# Substitutions in an antibody Fv modelled against FhaA

The target was FhaA, a protein from Mycobacteriales with a forkhead-associated (FHA) domain. The sequence used may cover only one domain of it.

Target sequence: MCPLALRARPSNDRLTPTKAVTGGYGSAGTSVTLQLDDGSGRTYQLREGSNIIGRGQDAQFRLPDTGVSRRHLEIRWDGQVALLADLNSTNGTTVNNAPVQEWQLADGDVIRLGHSEIIVRMH

The binder was an antibody Fv, a pair of heavy and light variable domains.

Starting design: VH: QVQLQESGAELVRPGASVKLSCKASGYTFTNSDINWVKQRPGQGLEWIGNISPYDGDTNYNQKFKDKATLTVDKSSNTAYIQLSSPTSEDSAVYYCTRDTITLDYWGQGTTLTVSA VL: DIQLTQSPALMSASPGEKVTMTCSASSSVYFMYWYQQKPRSSPKPWIYLTSKLASGVPARFSGSGSGTSYSLTISSMEAEDAATYYCQQARGTLRTFGGGTKLELK

Here is the predicted structure of the unmutated complex.
């Protein structure tokens, strides 16, 4: 586990975006889309607040993957920052091949959980 | 604009169960957890627990696990905290607050007084 | 449970002075969160993710730290900064507040 991953990887450091000066929360043009990379074309656009990814019926983005926990990870979105937290999943979560517990997401990040791969798209 | 409107001040006798409410507006209620926080007069903040309005999932501070019960009513966009068997130690202001990345919006607080 | 110890419990500063207060965690956390509270008011988010300022927070505030040791700094005290500041951790499913640092204008 890498508790300081955000500071060790300057290209992945979303804690210093220049847009923080212009507003405390989301502009109308900012959105985050999760793209499931399994050939299905499935996507999920983050809602402000909590977004649960997992195999269970209660997940906002449900993955039918037996290696994914019922509530596997949460992505919290406030319109400017997307924060991923592993919810003590059985098989863990990686971002860009690094195991994570909490991670500030950036455009192009690749999330892996179970046998599933999700590409983060921020625009 | 996001608002959390809490119920009015309560005066109860010891042992008389009480239920406080927190009505949310200005955002999609099911998208963010509601946290409850206790503050005794002249003292600090104590986290009681949280609840997801999406699926009712709860987490409690161990100190409050036998004292507080958190619920939601999705149809009215309202979160509740029920305090069982209140004592004078439960006299405090109770805040509800919305959790996105941080506890970003807070209700005005409900003062509970448990008369000895 | 992760316990947070804030130091000092009470401090004073004159206008223009640099202010630093600390928050120590009993176990490592990933981020620290800070709230400002004035008398008879609800707390306000102040600093989140250790170092990011909440909306409307003056640039004289900063946050830093890692692991078990975190701080809030005011580069130059202003009268309006007199308040109580609480740190908060959010590792896992539990949340914990520190005991608070009351900052008074000298």
């Amino acid at each position: 586990m890498c508790p300081l991953a955000l500071r060790a990887r300057p290209s992945n450091d979303r804690l210093t975006p220049t847009k923080a000066v212009t507003g405390g929360y989301g502009s109308a043009g900012t959105s985050v889309t999760l793209q499931l990379d399994d050939g299905s074309g499935r996507t999920y656009q983050l809602r402000e607040g909590s977004n649960i990814i997992g195999r269970g019926q209660d997940a906002q983005f449900r993955l039918p993957d037996t290696g994914v926990s019922r509530r596997h990870l949460e992505i919290r979105w406030d319109g400017q920052v997307a924060l991923l937290a592993d919810l003590n999943s059985t098989n863990g979560t990686t971002v860009n091949n690094a195991p994570v517990q909490e991670w500030q997401l950036a455009d192009g990040d690749v999330i892996r959980l179970g046998h599933s791969e999700i590409i983060v798209r921020m625009h | 604009q996001v608002q959390l409107q809490e119920s009015g001040a309560e005066l109860v006798r010891p042992g008389a169960s009480v239920k406080l409410s927190c009505k949310a507006s200005g955002y999609t209620f099911t998208n963010s957890d509601i946290n409850w926080v206790k503050q005794r007069p002249g003292q600090g903040l104590e986290w009681i627990g949280n609840i997801s309005p999406y699926d009712g999932d709860t987490n409690y501070n161990q100190k409050f696990k036998d004292k507080a019960t958190l619920t939601v009513d999705k149809s009215s966009n309202t979160a509740y905290i029920q305090l069982s068997s209140p004592t004078s130690e439960d006299s405090a202001v109770y805040y509800c607050t919305r959790d996105t990345i941080t506890l970003d919006y807070w209700g005005q607080g409900t003062t509970l007084t448990v008369s000895a | 449970d992760i316990q947070l110890t804030q130091s000092p419990a009470l401090m004073s500063a004159s206008p223009g002075e640099k202010v630093t207060m600390t928050c120590s965690a009993s176990s490592s956390v990933y981020f620290m969160y800070w709230y400002q509270q004035k008398p008879r008011s609800s707390p306000k988010p102040w600093i989140y993710l250790t170092s990011k300022l909440a909306s409307g927070v003056p640039a004289r505030f900063s946050g830093s730290g890692s692991g078990t040791s975190y701080s809030l700094t005011i580069s130059s005290m202003e009268a309006e900064d007199a308040a109580t500041y609480y740190c908060q951790q959010a590792r896992g499913t539990l949340r914990t507040f520190g005991g608070g640092t009351k900052l008074e204008l000298k």

Heavy-chain residues carry the prefix H:, light-chain residues L:, and target residues none. Numbering runs sequentially along each chain, without an antibody numbering scheme. All structures here were computed, and every effect on binding is a prediction rather than a measurement.

The site spanned several strands and their adjoining loops, and much of it was charged. In the starting model, H:N31 in CDR-H1 lay against R47, E48 and S50, while CDR-H2 met D58, Q60 and R71. CDR-H3 reached E48, R76 and D78, and the light chain covered L83, Q101 and E102. Each variant was built on the best design so far, the current lead, and compared with it.

## H:I101F

For H:I101F, the prediction was weaker binding than the starting design. The isoleucine, in CDR-H3, had packed against R76 and D78. With phenylalanine the complex could not be modelled reliably, so its new contacts were unknown. A rigid ring may have fitted this spot less well than a branched aliphatic chain.

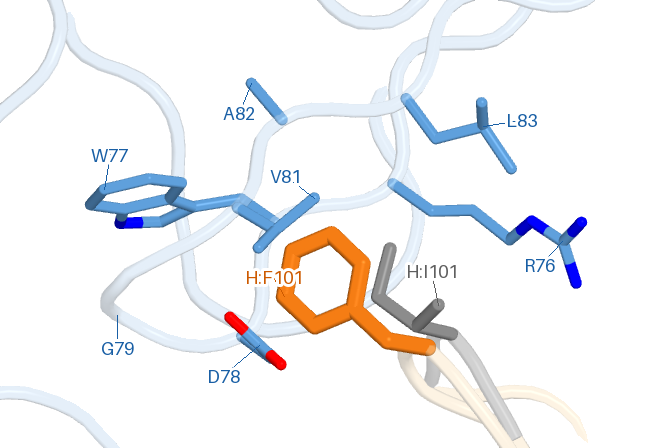
H:I101F overlaid on the earlier pose near R76, D78 and L83, with the old side chain gray, the new one orange and target residues blue. Each close-up shows one of several predicted models, with close polar atoms joined by dashes; the description keeps to bonds found in a majority of the models.

## H:I101A/L:S55T

The H:I101A/L:S55T variant was predicted to bind worse than the current lead. No dependable pose emerged. Alanine removed most of the side chain that had rested on R76 and D78, whereas L:S55 in CDR-L2 had made no consistent target contact. Lost packing was the likelier cause, although the pair was not separated.

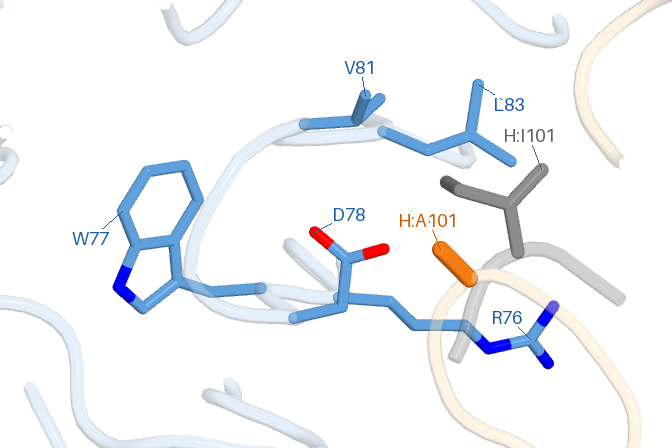
H:I101A beside R76, D78, V81 and L83.

## H:R98K/H:I101D

With H:R98K/H:I101D, expected affinity fell. The pose was again uncertain. In CDR-H3, H:R98 had formed a salt bridge with E48, which lysine might not reproduce, and aspartate at H:101 would put a negative charge near D78. Either could have hurt, and the starting design remained the lead.

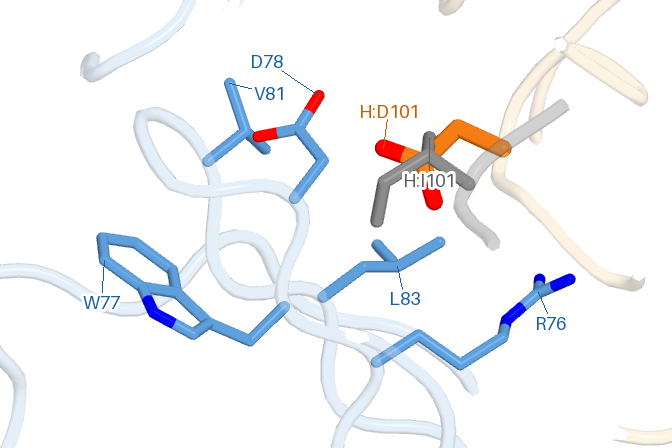
H:I101D overlaid on the earlier pose, with R76, D78 and L83.

## L:Y30K

The computed verdict on L:Y30K was strongly favorable. The CDR-L1 tyrosine had packed against Q101 and E102. Lysine packed against E102 and W103 and made a backbone hydrogen bond to E102. The pose also shifted, bringing H:I101 onto L83 and L:R91 onto Q101 and E102.

A positive side chain suits an acidic neighbor, but no salt bridge appeared here. The benefit more likely came from a slimmer, flexible residue letting the Fv settle differently. This variant became the lead.

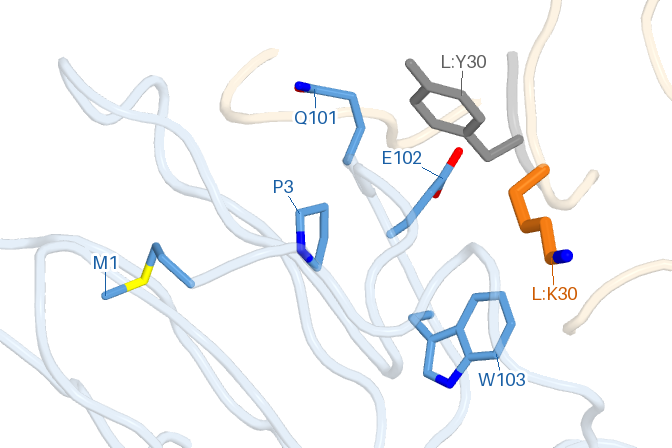
L:Y30K beside Q101, E102 and W103.

## H:T30W/H:D55E

H:T30W/H:D55E was predicted to reduce binding sharply. Tryptophan in CDR-H1 only grazed R47, as threonine had. Glutamate in CDR-H2 kept the packing on D58 and the salt bridge to R71, and even eased the close approach of like charges at D58.

The losses lay elsewhere: H:D57 stopped packing on R71, and L:K30 lost its hydrogen bond to E102 and its contact with W103. The larger side chains may have nudged the whole Fv out of place.

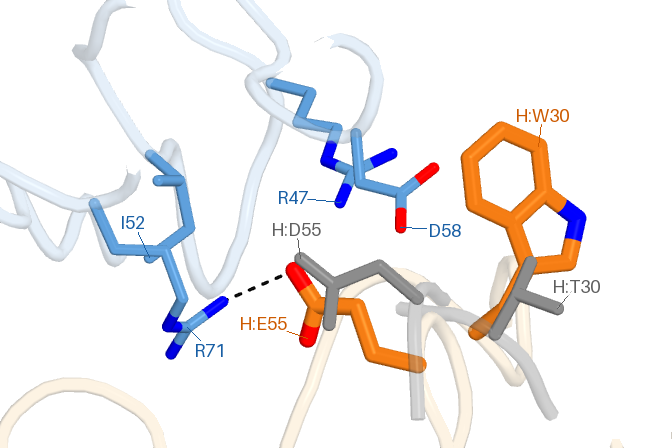
H:D55E and H:T30W with R47, D58 and R71.

## H:Y54P/L:F31H

For H:Y54P/L:F31H, the prediction was much weaker binding. The Fv could not be placed with confidence. In the lead, H:Y54 of CDR-H2 packed on D58 and Q60 and hydrogen-bonded to the D58 backbone, while L:F31 of CDR-L1 packed on L83 and E102. Proline removed a ring and constrained the loop, and histidine offered leucine a more polar partner, so both were plausible causes.

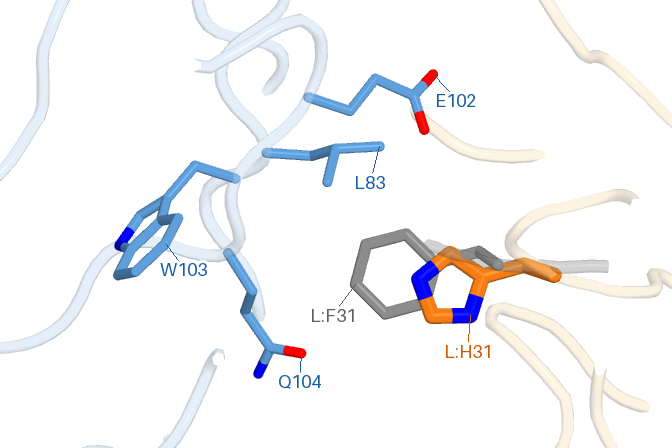
L:F31H near L83, E102, W103 and Q104.

## L:F31H/L:G92L

The L:F31H/L:G92L variant was judged far worse in the models. Histidine lost the packing on L83 and only brushed E102. Leucine in CDR-L3 added a glancing contact with Q101 to glycine's marginal ones with D86 and N88.

H:R98 regained its bridge to E48 and L:K52 reached V81, but H:N31 lost a hydrogen bond to R47, and L:K30 lost its E102 hydrogen bond and W103 contact. Histidine seemed a poor cover for L83, though it was never tested alone.

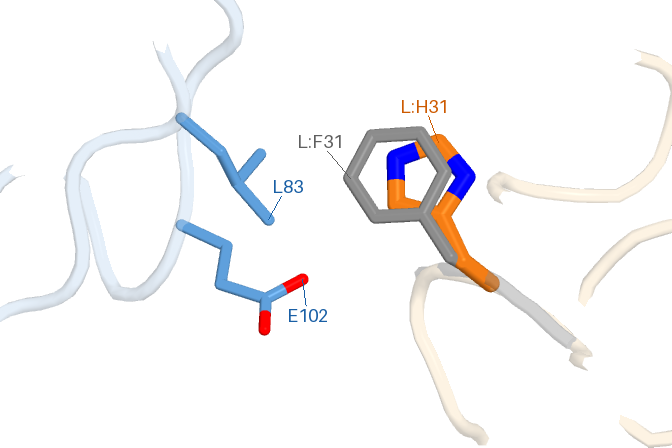
L:F31H beside L83 and E102, with the earlier binder overlaid on the new pose.

## H:N31D/H:Y54G

With H:N31D/H:Y54G, predicted affinity dropped steeply. There was no trustworthy pose to inspect. H:N31 had packed on R47 and hydrogen-bonded to it and to the backbones of E48 and S50. Aspartate might seem a good partner for R47, but it lacks asparagine's side-chain donor and would sit near the acidic E48. Glycine also removed the ring lying on D58 and Q60, so the cause remained ambiguous.

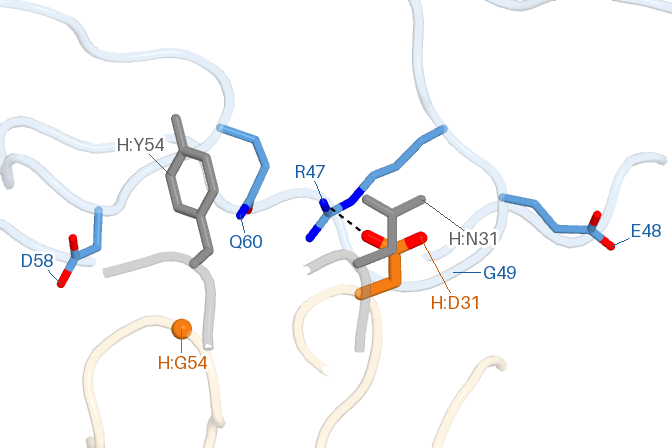
H:N31D and H:Y54G with R47, E48, D58 and Q60.

## H:D99E/L:F31Y

The modelled verdict on H:D99E/L:F31Y was favorable. Glutamate in CDR-H3 preserved the salt bridge to R76 with a longer side chain. Tyrosine kept phenylalanine's packing on L83 and E102 and added a hydrogen bond to the Q104 backbone. That bond offered an explanation, but the share of each substitution was unknown. Both were carried forward.

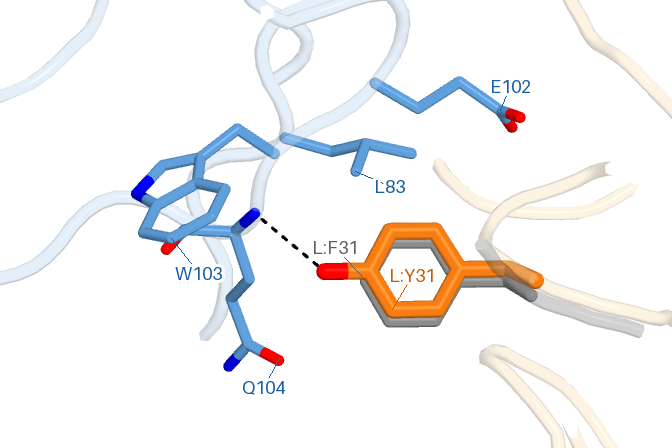
L:F31Y with L83, E102, W103 and Q104.

## L:Y31K/L:G92N

L:Y31K/L:G92N was expected to reduce binding greatly. Its pose was unresolved. Lysine could in principle pair with E102, but it gave up the ring that covered L83 and the hydroxyl that could reach Q104. Asparagine replaced a glycine that had hardly met D86 and N88, and may also have restricted the shape of CDR-L3.

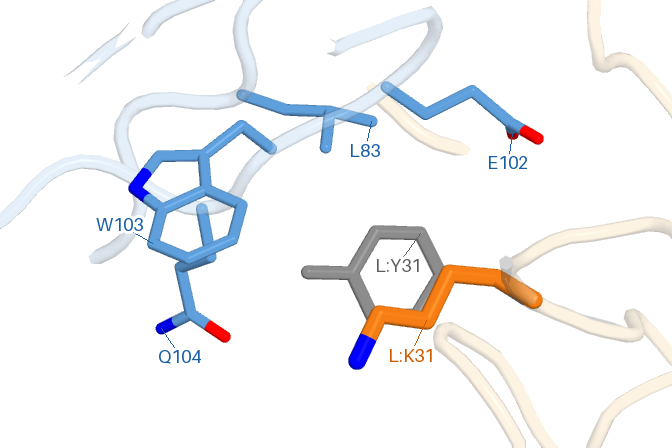
L:Y31K overlaid on the earlier pose near L83, E102 and Q104.

## L:Y31N/L:L49W

For L:Y31N/L:L49W, the computed result was much weaker binding. No reliable arrangement was found. Both original residues had packed on L83, with L:L49 reaching it from CDR-L2. Asparagine was probably too small and polar to replace tyrosine, and tryptophan may have crowded the same patch.

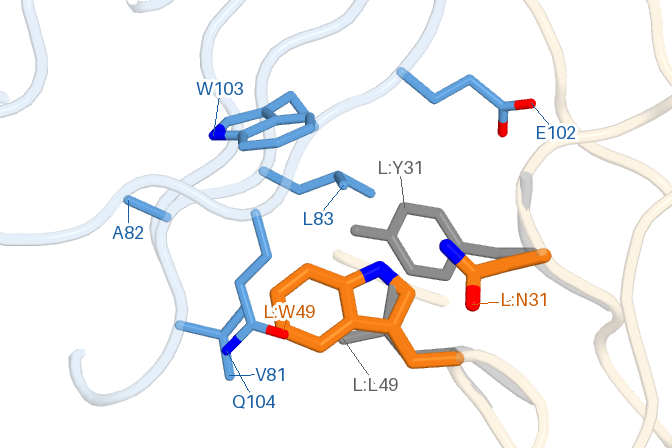
L:L49W and L:Y31N overlaid on the earlier pose, with V81, L83, E102 and Q104.

## L:K30Y

The L:K30Y variant, which restored the original tyrosine, was predicted to bind far worse than the current lead. The ring returned to Q101 and E102, giving up the backbone hydrogen bond and the W103 contact. Across the interface, H:N31 lost hydrogen bonds to R47 and E48, and H:D57 stopped packing on R71.

Gains between H:R98 and E48, L:Y31 and Q104, and L:K52 and V81 did not compensate. This single reversal supported the idea that L:30 influenced how the entire Fv sat.

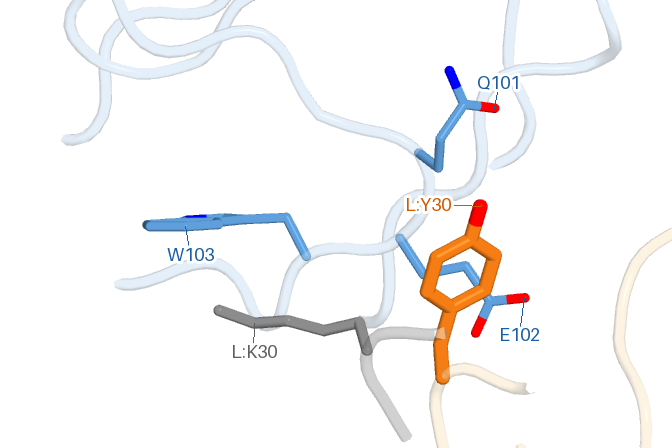
L:K30Y beside Q101, E102 and W103.

## L:A90Y/L:G92D

With L:A90Y/L:G92D, both in CDR-L3, modelled affinity fell. Tyrosine packed on R76, where alanine had only skimmed E102, and position L:92 gained a backbone hydrogen bond to N88. However, L:K30 lost its hydrogen bond to E102, and L:R91 no longer packed there. The new contacts apparently cost a more valuable grip on E102.

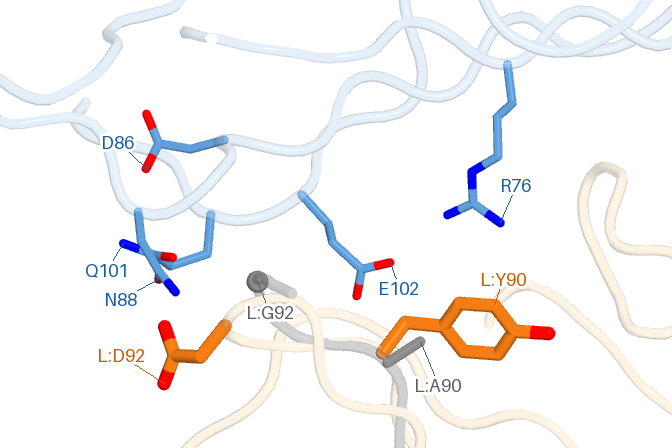
L:G92D and L:A90Y with R76, D86, N88 and E102.

## H:S52Y/H:E99G

The predicted verdict on H:S52Y/H:E99G was strongly unfavorable. The models gave no convincing pose. H:S52 in CDR-H2 had had no stable target contact, whereas H:E99 had formed a salt bridge with R76. Glycine removed that charge and could have loosened CDR-H3, but this pair could not show what the tyrosine did.

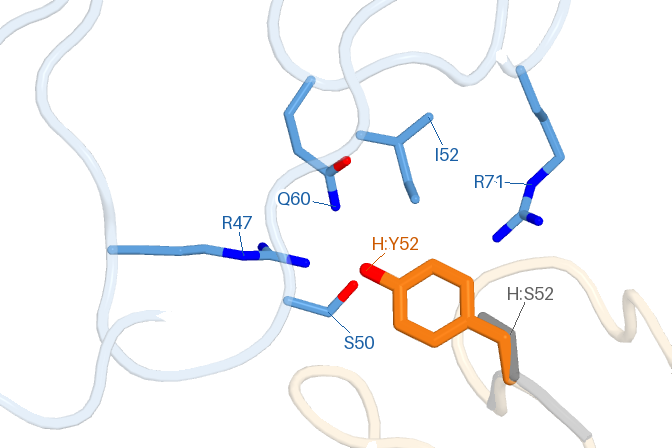
H:S52Y overlaid on the earlier pose near S50, I52 and R71.

## H:D57Y/H:T100R

H:D57Y/H:T100R was predicted to enhance binding. Arginine in CDR-H3 kept threonine's backbone hydrogen bond to R76, packed on E48 and G49, and formed a salt bridge with E48. Tyrosine in CDR-H2 gave up a salt bridge to R71 but still packed against it, as aromatic rings often do with arginine.

H:T30 gained a backbone hydrogen bond to R47, while H:Y54 lost its D58 hydrogen bond and Q60 contact, which were therefore dispensable here. The new reach to E48 plausibly helped, although neither substitution was isolated. Both joined the lead.

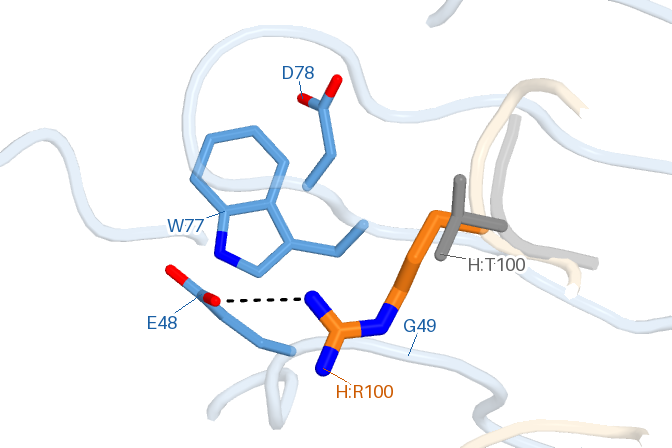
H:T100R with E48, G49, W77 and D78.

## H:D33P/H:S52Y

For H:D33P/H:S52Y, the prediction was improved binding. H:D33 in CDR-H1 had sat close to the like-charged E74. Proline removed that charge and only lightly touched S50 and E74. Tyrosine packed on both, where serine had made no lasting contact, and hydrogen-bonded to E74. H:T30 lost its bond to R47.

The two may have cooperated, replacing repulsion at E74 with a hydrogen bond. The earlier H:S52Y variant had retained H:D33 and lacked the acid at H:99, either of which might explain its different result. Both substitutions were kept.

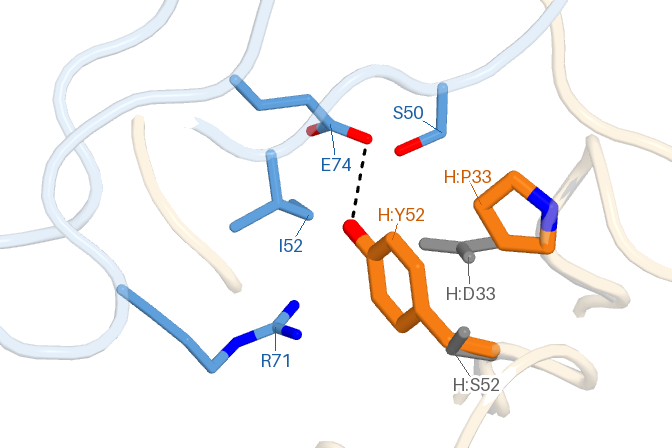
H:S52Y and H:D33P with S50, I52, R71 and E74.

## The final design and what FhaA favors

That last variant was the best overall, with a confidently modelled interface and far better predicted binding than the start. It carried H:D33P/H:S52Y/H:D57Y/H:D99E/H:T100R and L:Y30K/L:F31Y.

Final design: VH: QVQLQESGAELVRPGASVKLSCKASGYTFTNSPINWVKQRPGQGLEWIGNIYPYDGYTNYNQKFKDKATLTVDKSSNTAYIQLSSPTSEDSAVYYCTRERITLDYWGQGTTLTVSA VL: DIQLTQSPALMSASPGEKVTMTCSASSSVKYMYWYQQKPRSSPKPWIYLTSKLASGVPARFSGSGSGTSYSLTISSMEAEDAATYYCQQARGTLRTFGGGTKLELK

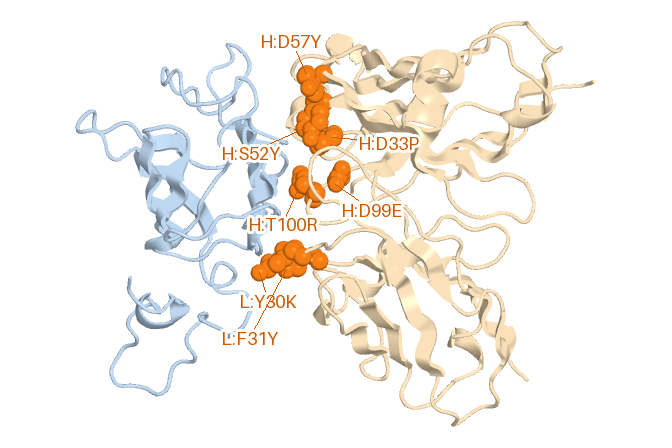
The final complex, with the target pale blue, the binder pale orange and the side chains that differ from the start as orange spheres.

On the light chain, the predictions favored lysine over tyrosine at L:30, beside E102, and this was the best-isolated preference. They favored tyrosine at L:31, covering L83 and bonding to the Q104 backbone. L:L49 and H:I101 supplied aliphatic packing on V81 and L83, and L:R91 lay on Q101 and E102.

On the heavy chain, the favored design matched charges, with glutamate at H:99 for R76, arginine at H:100 for E48 and aspartate at H:55 for R71. It kept H:N31 for hydrogen bonds to R47 and S50, and placed tyrosines at H:52, H:54 and H:57 against E74, D58 and R71, with an uncharged residue at H:33. Most of these preferences were inferred from paired substitutions.

The predictions argued against an aromatic, tiny or acidic residue at H:101, against histidine, lysine or asparagine at L:31, and against removing the acid at H:99. Every variant that replaced L:G92 also fared worse, though always with another change. More generally, they disfavored added bulk that came at the expense of the backbone hydrogen bond between L:K30 and E102.